# Tuning a nanobody against a bacterial oxidase family protein

The starting design is a nanobody that sits across helices and strands of its target, a bacterial pyridoxamine 5'-phosphate oxidase family protein.

Target sequence: MDTLKEFQKMMAEQTDLALATVGADGIPNVRVVNYYFNPENNVIYFATFKNNDKVKEIKQNQNVAFTTIPKKENEHIKAKGIAIKSKKSIFDLADCFCEKIPDYRETIEYGGKSLIVYEIHFKTATVVLDLSNIKTLKL

Starting nanobody: QLQLVESGGGLVQAGGSLRLSCTASGSVIRWGWFRQGPGKEREFVAYIYIDGISTYYADSVKGRFTISRDNAKNTLYLQMNSLKSEDTAVYYCAASKLPSISFQVWGKGTRVTVSS

The predicted pose of the binder on its target:
């Protein structure tokens, strides 16, 4: 198994991840977000509305964890890392998001001014192909 | 096909209130309002998640508008208070059957006119 190639394939094919954040109170929150993964820099991008709780929590504590949501069987990626506000707008990333998630086009067109983009940076990931093929990847 | 139908638009004086409704023909996860004023681009107003608690508002309406949903009636509401002339727009109901923020289904809109 080429763990890096399988990692990149799963990240490209899967469209959703469960993102965990922790605020100042130490209590975690979790929600599902759409994401785009750039294999050239190994960065996850997601957009969110600028007035929501995850934005406030990330400003206070940038530490995050995630698991991708499998599209088939047991395939998923788990990691811990940091979330930071991106210099890119959702309009800068529109083609990337819409190629992967066509239904995102109208969200960007009509709601894009209310969205901000976050980057998830992580150094290691757990790559699960199936119950017998579980590897740790260093990036 | 999931369908969304808005109602409750009309003419109202500045400082007044109006309640918009949107009925859905099936269950939705994210449900919200967008609006398009004369000569302007369509913009986000508010949305509410399936839990009936997680809400998000545009800065221009926060504190004046309240979004809510009645899952038993499959109905979304927008209570608009302290209305201003800049709130004049066609208001669109939009929904997603996915937990993400993408909206796949749109209503035809209901017109709100705020007179001075």
């Amino acid at each position: 198994m080429d763990t890096l190639k399988e990692f990149q394939k799963m990240m490209a094919e899967q469209t959703d991840l469960a993102l965990a954040t922790v605020g100042a109170d130490g209590i975690p929150n979790v929600r599902v977000v759409n994401y785009y993964f750039n294999p050239e820099n190994n960065v996850i991008y997601f957009a969110t509305f600028k007035n929501n709780d995850k934005v406030k929590e990330i400003k206070q504590n940038q530490n995050v964890a995630f698991t991708t949501i499998p599209k088939k069987e047991n395939e998923h990626i788990k990691a811990k890392g940091i979330a930071i506000k991106s210099k890119k707008s959702i309009f800068d990333l529109a083609d990337c998001f819409c190629e992967k998630i066509p239904d995102y086009r109208e969200t960007i067109e009509y709601g894009g001014k209310s969205l901000i983009v976050y980057e998830i940076h992580f150094k290691t990931a757990t790559v699960v192909l199936d119950l017998s093929n579980i590897k740790t990847l260093k990036l | 096909q999931l369908q969304l139908v808005e109602s409750g638009g009309g003419l109202v004086q500045a400082g007044g209130s109006l309640r918009l409704s949107c009925t859905a023909s099936g269950s939705v996860i994210r449900w919200g309002w967008f609006r398009q004023g004369p000569g302007k681009e369509r913009e986000f107003v508010a949305y509410i998640y399936i839990d009936g608690i997680s809400t998000y508002y545009a800065d221009s309406v926060k504190g004046r508008f309240t979004i809510s949903r009645d899952n038993a009636k499959n109905t979304l509401y927008l209570q608009m208070n302290s209305l201003k002339s800049e709130d004049t727009a066609v208001y669109y109901c939009a929904a997603s059957k996915l937990p993400s923020i993408s909206f796949q289904v749109w209503g035809k809109g209901t017109r709100v006119t705020v007179s001075s």

Residues are numbered sequentially along each chain, not by an antibody scheme. Every structure and outcome here is a computed prediction, not a laboratory measurement.

The binder's third variable loop, CDR3, lays I101 against target F49, Y104 and L115, and its neighbours reach target V32, N34, D103 and T107. The framework contributes too: binder F44 and Y47 touch target F49, binder F34, R42 and W106 gather around target Y110, and binder E41 forms a salt bridge with target K113. This design is the first baseline, the running best against which each trial is compared.

## Trial 1: Y56M+S102W+F103Y

What happens with methionine beside CDR2 and two larger side chains in CDR3?

The variant scores below the baseline. Binder Y56, S102 and F103 originally touch target N52, Y104 and F49, respectively, but the variant cannot be placed reliably. Crowding in CDR3 is plausible, though no single substitution can be blamed.

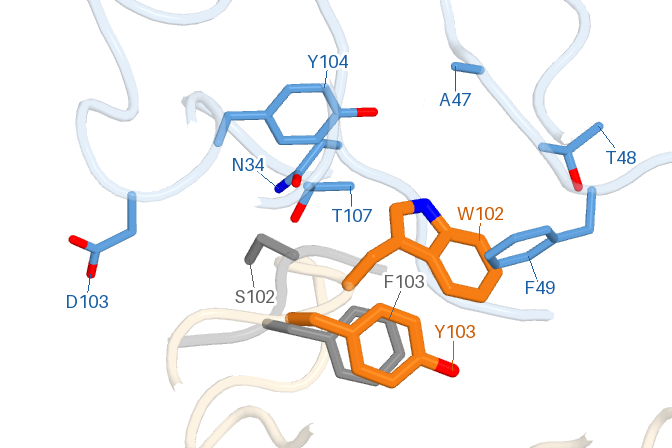
S102W+F103Y near target F49, Y104 and T107, with old side chains gray, new ones orange and target residues blue. Only one of the repeated predictions is pictured each time, with dashes for its possible hydrogen bonds; a bond that most other predictions lack is treated as absent in the text.

## Trial 2: S100R

How does arginine fare in place of this CDR3 serine?

It is predicted to bind more weakly. The serine hydrogen-bonds to target N34, whereas the arginine variant has no dependable binding position. Its long side chain may not fit so close to the target's strands.

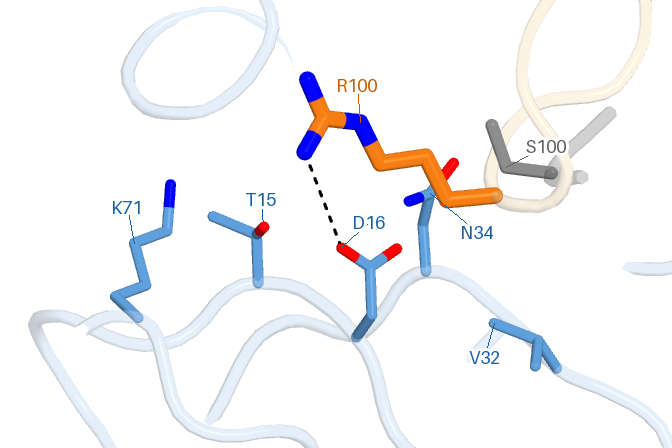
S100R beside target D16, V32 and N34.

## Trial 3: Q104Y

What does an aromatic ring do near the end of CDR3?

Q104Y is expected to hurt. The glutamine rests against target D103, and with tyrosine the whole docking becomes uncertain. A rigid ring is perhaps harder to accommodate than a flexible amide side chain.

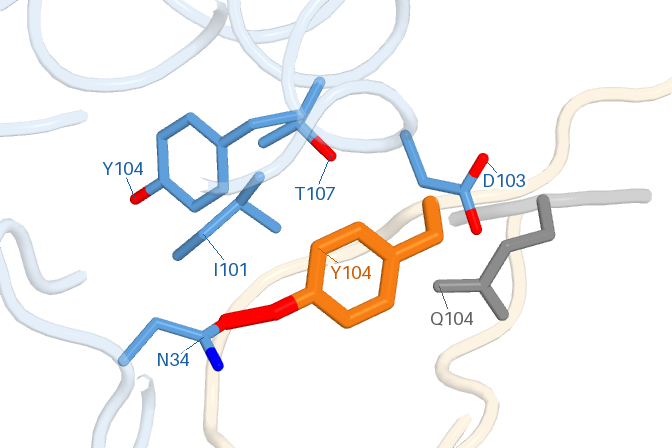
Q104Y with target D103, Y104 and T107.

## Trial 4: Y47M+Y56R+Q104K

What follows from replacing the tyrosines flanking CDR2 and putting lysine in CDR3?

This combination scores below the baseline. The original residues touch target F49, N52 and D103, respectively, and no trustworthy arrangement emerges for their replacements. Lysine could in principle pair with target D103, but that possibility does not rescue the set.

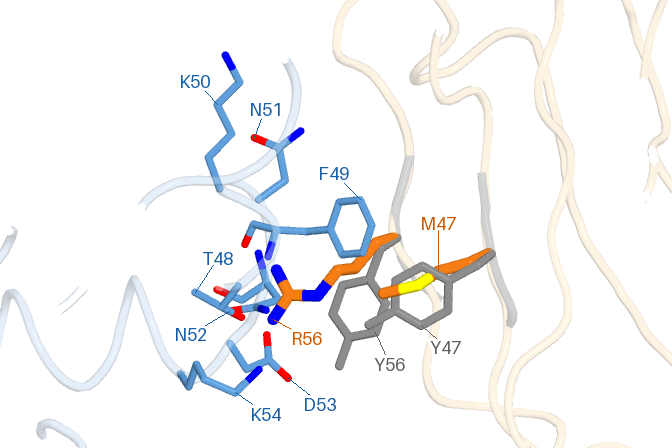
Y56R and Y47M laid onto the baseline's pose, near target F49 and N52.

## Trial 5: S102P

Does proline, which restricts the backbone, make a difference in the middle of CDR3?

It scores about level with the baseline and is not kept. Serine touches target Y104, while proline also reaches target F49 and T107. Elsewhere, binder F34 moves from target Y110 to F49, binder F44 trades its contact with target F49 for a backbone hydrogen bond to S114, and binder D59 loses its bond to target N51. The gains and losses may cancel.

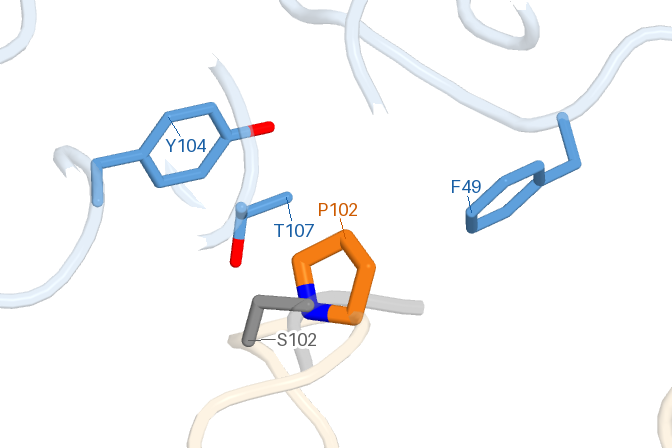
S102P with target F49, Y104 and T107, the old binder laid onto the new pose.

## Trial 6: F103W

How does a larger aromatic side chain compare with this CDR3 phenylalanine?

Tryptophan is predicted to weaken binding. Binder F103 lies against target F49 while its backbone hydrogen-bonds to target T107. The variant finds no convincing fit, suggesting that the double ring cannot preserve this arrangement.

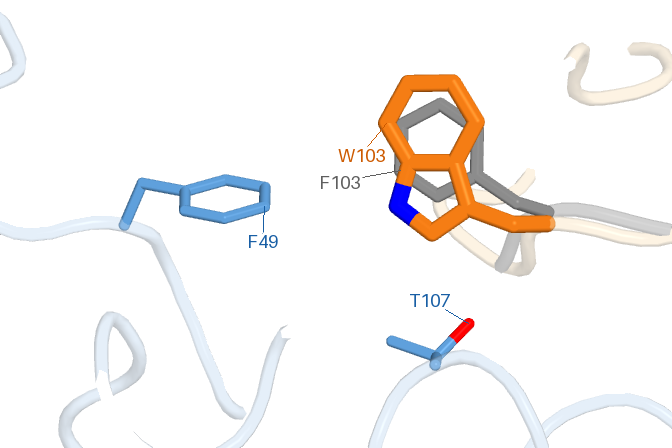
F103W beside target F49 and T107.

## Trial 7: Q104S

What if binder Q104 shrinks to serine?

Predicted binding is essentially unchanged, and the baseline stays. Glutamine leans on target D103 and serine only grazes it, so that contact seems to contribute little here.

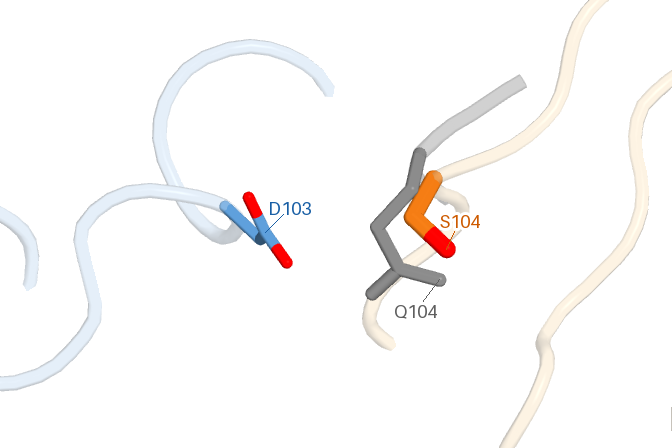
Q104S next to target D103.

## Trial 8: F103T

What is the effect of a small, polar residue at binder position 103?

Threonine scores below the baseline. It removes the ring that meets target F49, and the binder's placement becomes unreliable. Since tryptophan also fares poorly, the position appears to favor phenylalanine's particular size and shape.

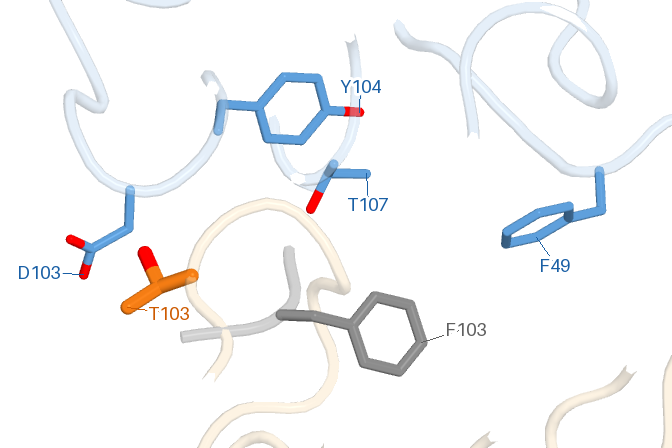
F103T laid onto the baseline's pose, near target F49 and T107.

## Trial 9: R30A+Y47V+F103W

How does tryptophan at 103 behave alongside smaller residues in CDR1 and the framework?

The set is expected to hurt. In the baseline, binder R30 just brushes target V32, and binder Y47 and F103 both meet target F49. The variant's contacts are too uncertain to read. F103W is unfavorable alone and may be explanation enough, leaving the other two unresolved.

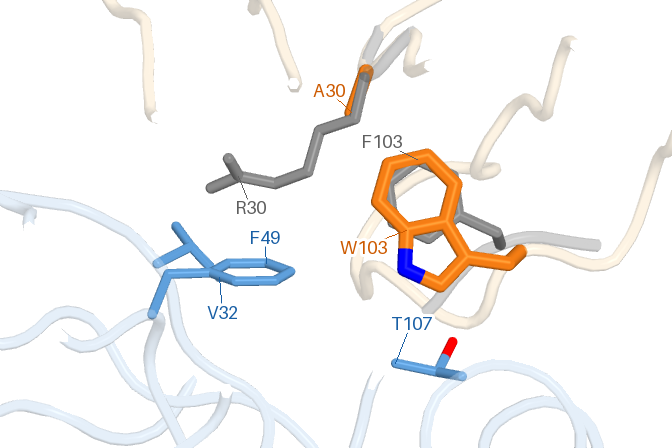
F103W and R30A laid onto the baseline's pose, with target V32, F49 and T107.

## Trial 10: S102A

What comes of removing the hydroxyl from binder S102?

The variant is predicted to bind more tightly and becomes the baseline. Alanine keeps the contact with target Y104 and adds one with target D103, to which binder Q104 now hydrogen-bonds. A small methyl group probably suits this close approach, since burying a hydroxyl is costly unless it finds a partner.

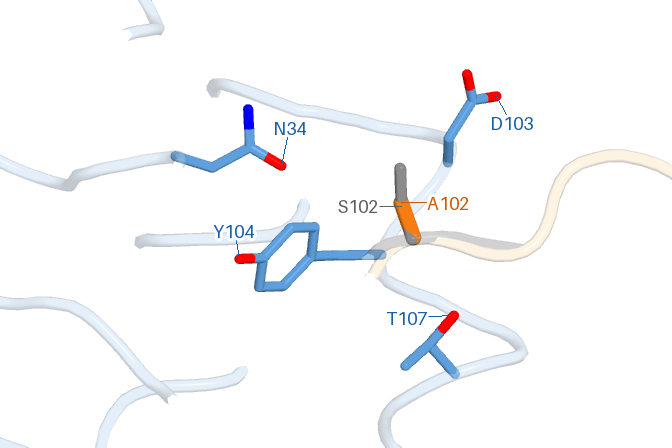
S102A among target N34, D103, Y104 and T107.

## Trial 11: S54E+K97R+S100G

How does the design respond to glutamate in CDR2, plus arginine and glycine in CDR3?

It scores above the baseline, and all three substitutions carry forward. Binder positions 54 and 97 make no lasting target contact before or after. Glycine gives up serine's hydrogen bond to target N34 and only skims target D16, V32 and N34. These contacts do not explain the gain. Glycine may let the loop settle more comfortably, but its effect is not isolated.

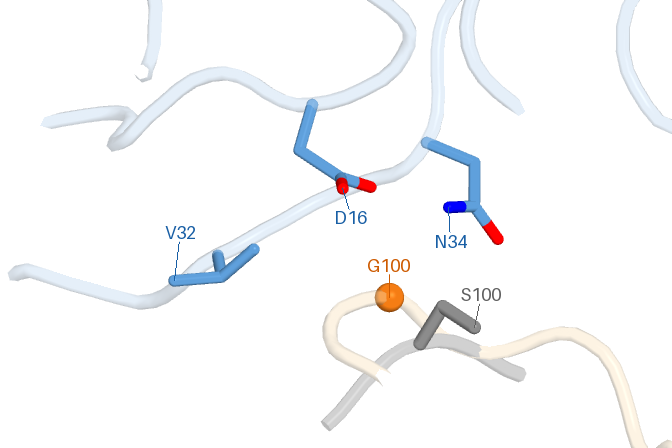
S100G near target D16, V32 and N34.

## Trial 12: V28T+P99Y+Q104G

What do threonine in CDR1 and tyrosine and glycine in CDR3 add up to?

The result is roughly a tie, so the baseline stands. Binder Y99 extends proline's contact with target V32 to D16, while binder G104 loses glutamine's hydrogen bond to target D103. Position 28 has no steady contact either way. New hydrogen bonds link binder Y56 to the backbone of target K50, and the backbone of binder I101 to target T107. Added contacts alone do not guarantee an improvement.

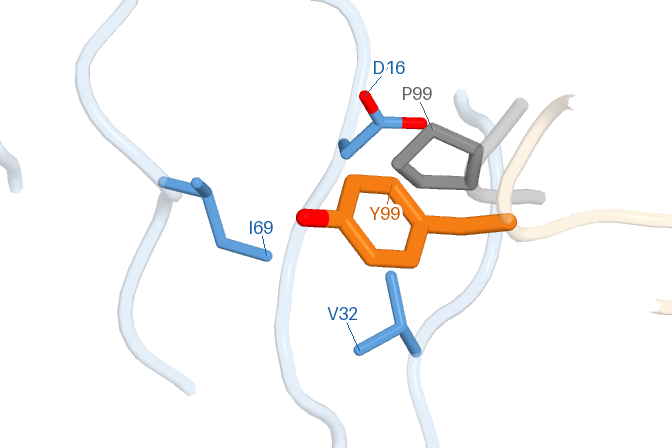
P99Y with target D16, V32 and I69.

## Trial 13: R30D+P99Y

What if P99Y comes with a charge reversal in CDR1 instead?

This pair is expected to help and joins the baseline. Where proline touches only target V32, tyrosine covers D16, V32 and I69, and its backbone hydrogen-bonds to target N34. Binder I101 and F103 also gain contacts with target T107. The broad ring is a tempting explanation, as position 30 has no steady contact before or after, but neither substitution is tested alone.

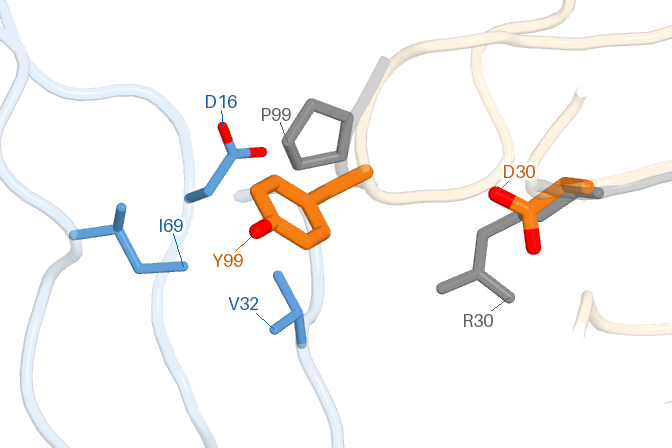
P99Y+R30D, shown with target D16, V32 and I69.

## Trial 14: A102N

How does an amide compare with the methyl group at binder position 102?

Asparagine scores below the baseline. It still touches target D103 and Y104 and adds a hydrogen bond to the latter's backbone. However, binder I101 loses its backbone bond to target N34 and its packing against target Y104 and T107. The larger residue seems to win its bond by displacing an important neighbour.

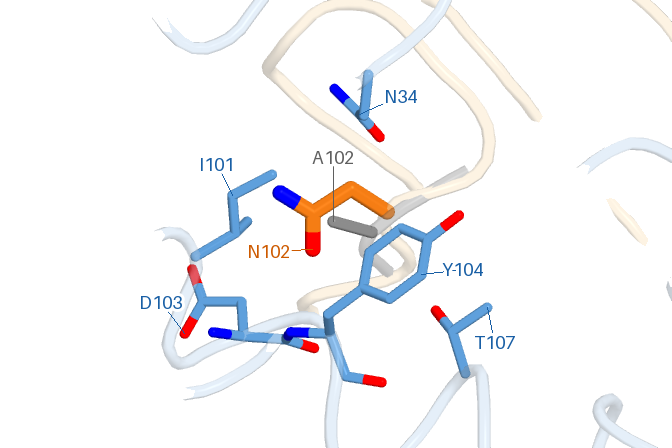
A102N among target N34, D103, Y104 and T107.

## Trial 15: Q104G

What does glycine at binder position 104 do by itself?

It is predicted to tighten binding and is kept. Glutamine's hydrogen bond and packing with target D103 dwindle to a faint touch, but binder R97 now forms a salt bridge with that aspartate. Glycine may provide the room or flexibility for this pairing. Context probably matters, because Q104G brings no net gain within trial 12, and Q104S is neutral when position 97 is still lysine.

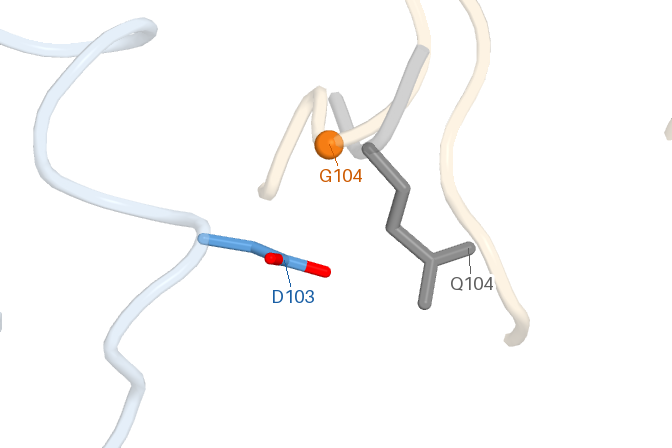
Q104G next to target D103.

## Trial 16: I101T

What happens when binder I101 becomes smaller and more polar?

The substitution is expected to hurt. Threonine retains the contact with target F49 and the backbone bond to N34, and it hydrogen-bonds to target Y104. It loses isoleucine's packing against target Y104 and L115, along with the backbone bond to T107. Filling this hydrophobic patch appears to be worth more than the new polar bond.

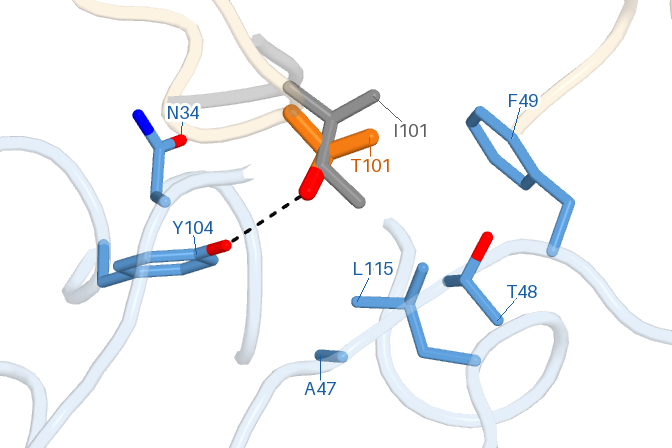
I101T with target N34, F49, Y104 and L115.

## Trial 17: Y47E+A102Y+F103W

How does an acidic framework residue combine with two large aromatics in CDR3?

The variant scores far below the baseline. Binder Y47 ordinarily meets target F49, A102 nestles against target D103 and Y104, and F103 engages target T107. No reliable complex is predicted after the change. Charge beside a hydrophobic ring and crowding in the loop could both contribute, and only F103W has been tried separately.

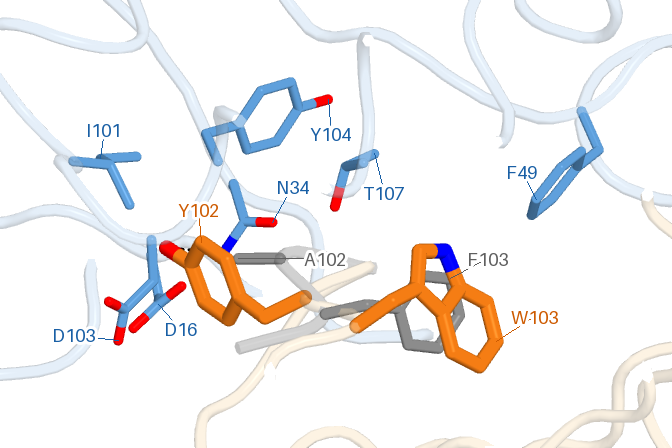
A102Y+F103W near target F49, D103, Y104 and T107.

## Trial 18: R97H+I101Y+F103Q

What results from placing histidine, tyrosine and glutamine along CDR3?

Binding is predicted to be much weaker, and the baseline holds. The substitutions alter the residues that pair with target D103, fill the target's F49, Y104 and L115 patch, and rest on target T107. With no credible docking for the variant, their shares are unknown, though shorter, mostly neutral histidine is unlikely to preserve arginine's salt bridge.

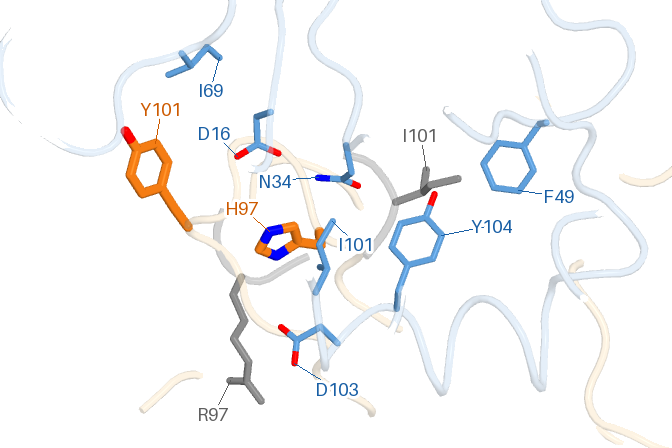
I101Y and R97H laid onto the baseline's pose, near target F49, D103 and Y104.

## R30D+S54E+K97R+P99Y+S100G+S102A+Q104G

The best design is the baseline reached in trial 15. It scores far above the start, and its interface is predicted with confidence.

Final nanobody: QLQLVESGGGLVQAGGSLRLSCTASGSVIDWGWFRQGPGKEREFVAYIYIDGIETYYADSVKGRFTISRDNAKNTLYLQMNSLKSEDTAVYYCAASRLYGIAFGVWGKGTRVTVSS

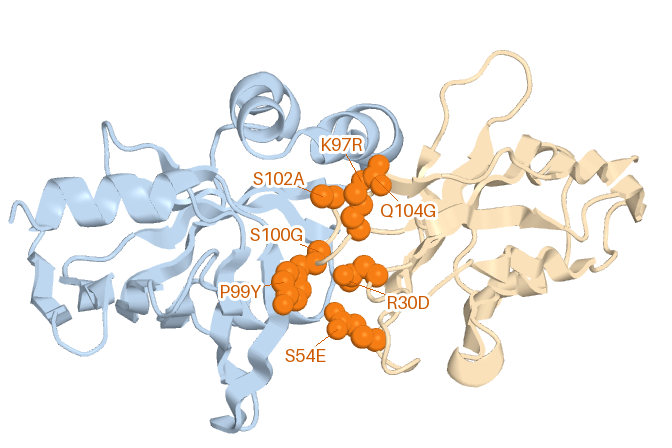
The whole final complex, with the target pale blue, the binder pale orange and side chains that differ from the start as orange spheres.

## What this target wants from a binder

The predictions favor a CDR3 that lies close enough to hydrogen-bond through its backbone to target N34 and T107. At its centre, they favor hydrophobic isoleucine at binder position 101 against target F49, Y104 and L115, small alanine at 102, and phenylalanine at 103. Binder R97 pairs with target D103, apparently helped by glycine at 104. Tyrosine at binder position 99 spreads over target D16, V32 and I69, with glycine beside it at 100, although both are supported only as parts of combinations.

The modelled interface also keeps its original framework support: aromatic F44, Y47 and Y56 around target F49, binder F34, R42 and W106 around target Y110, and acidic E41 opposite target K113.

The predictions disfavor arginine at binder position 100, asparagine at 102, tryptophan or threonine at 103, and tyrosine at 104. Combinations that put a large aromatic at 102 or replace binder Y47 also fare poorly. Above all, they argue against gaining a side-chain hydrogen bond at the cost of the packing and backbone bonds around binder I101.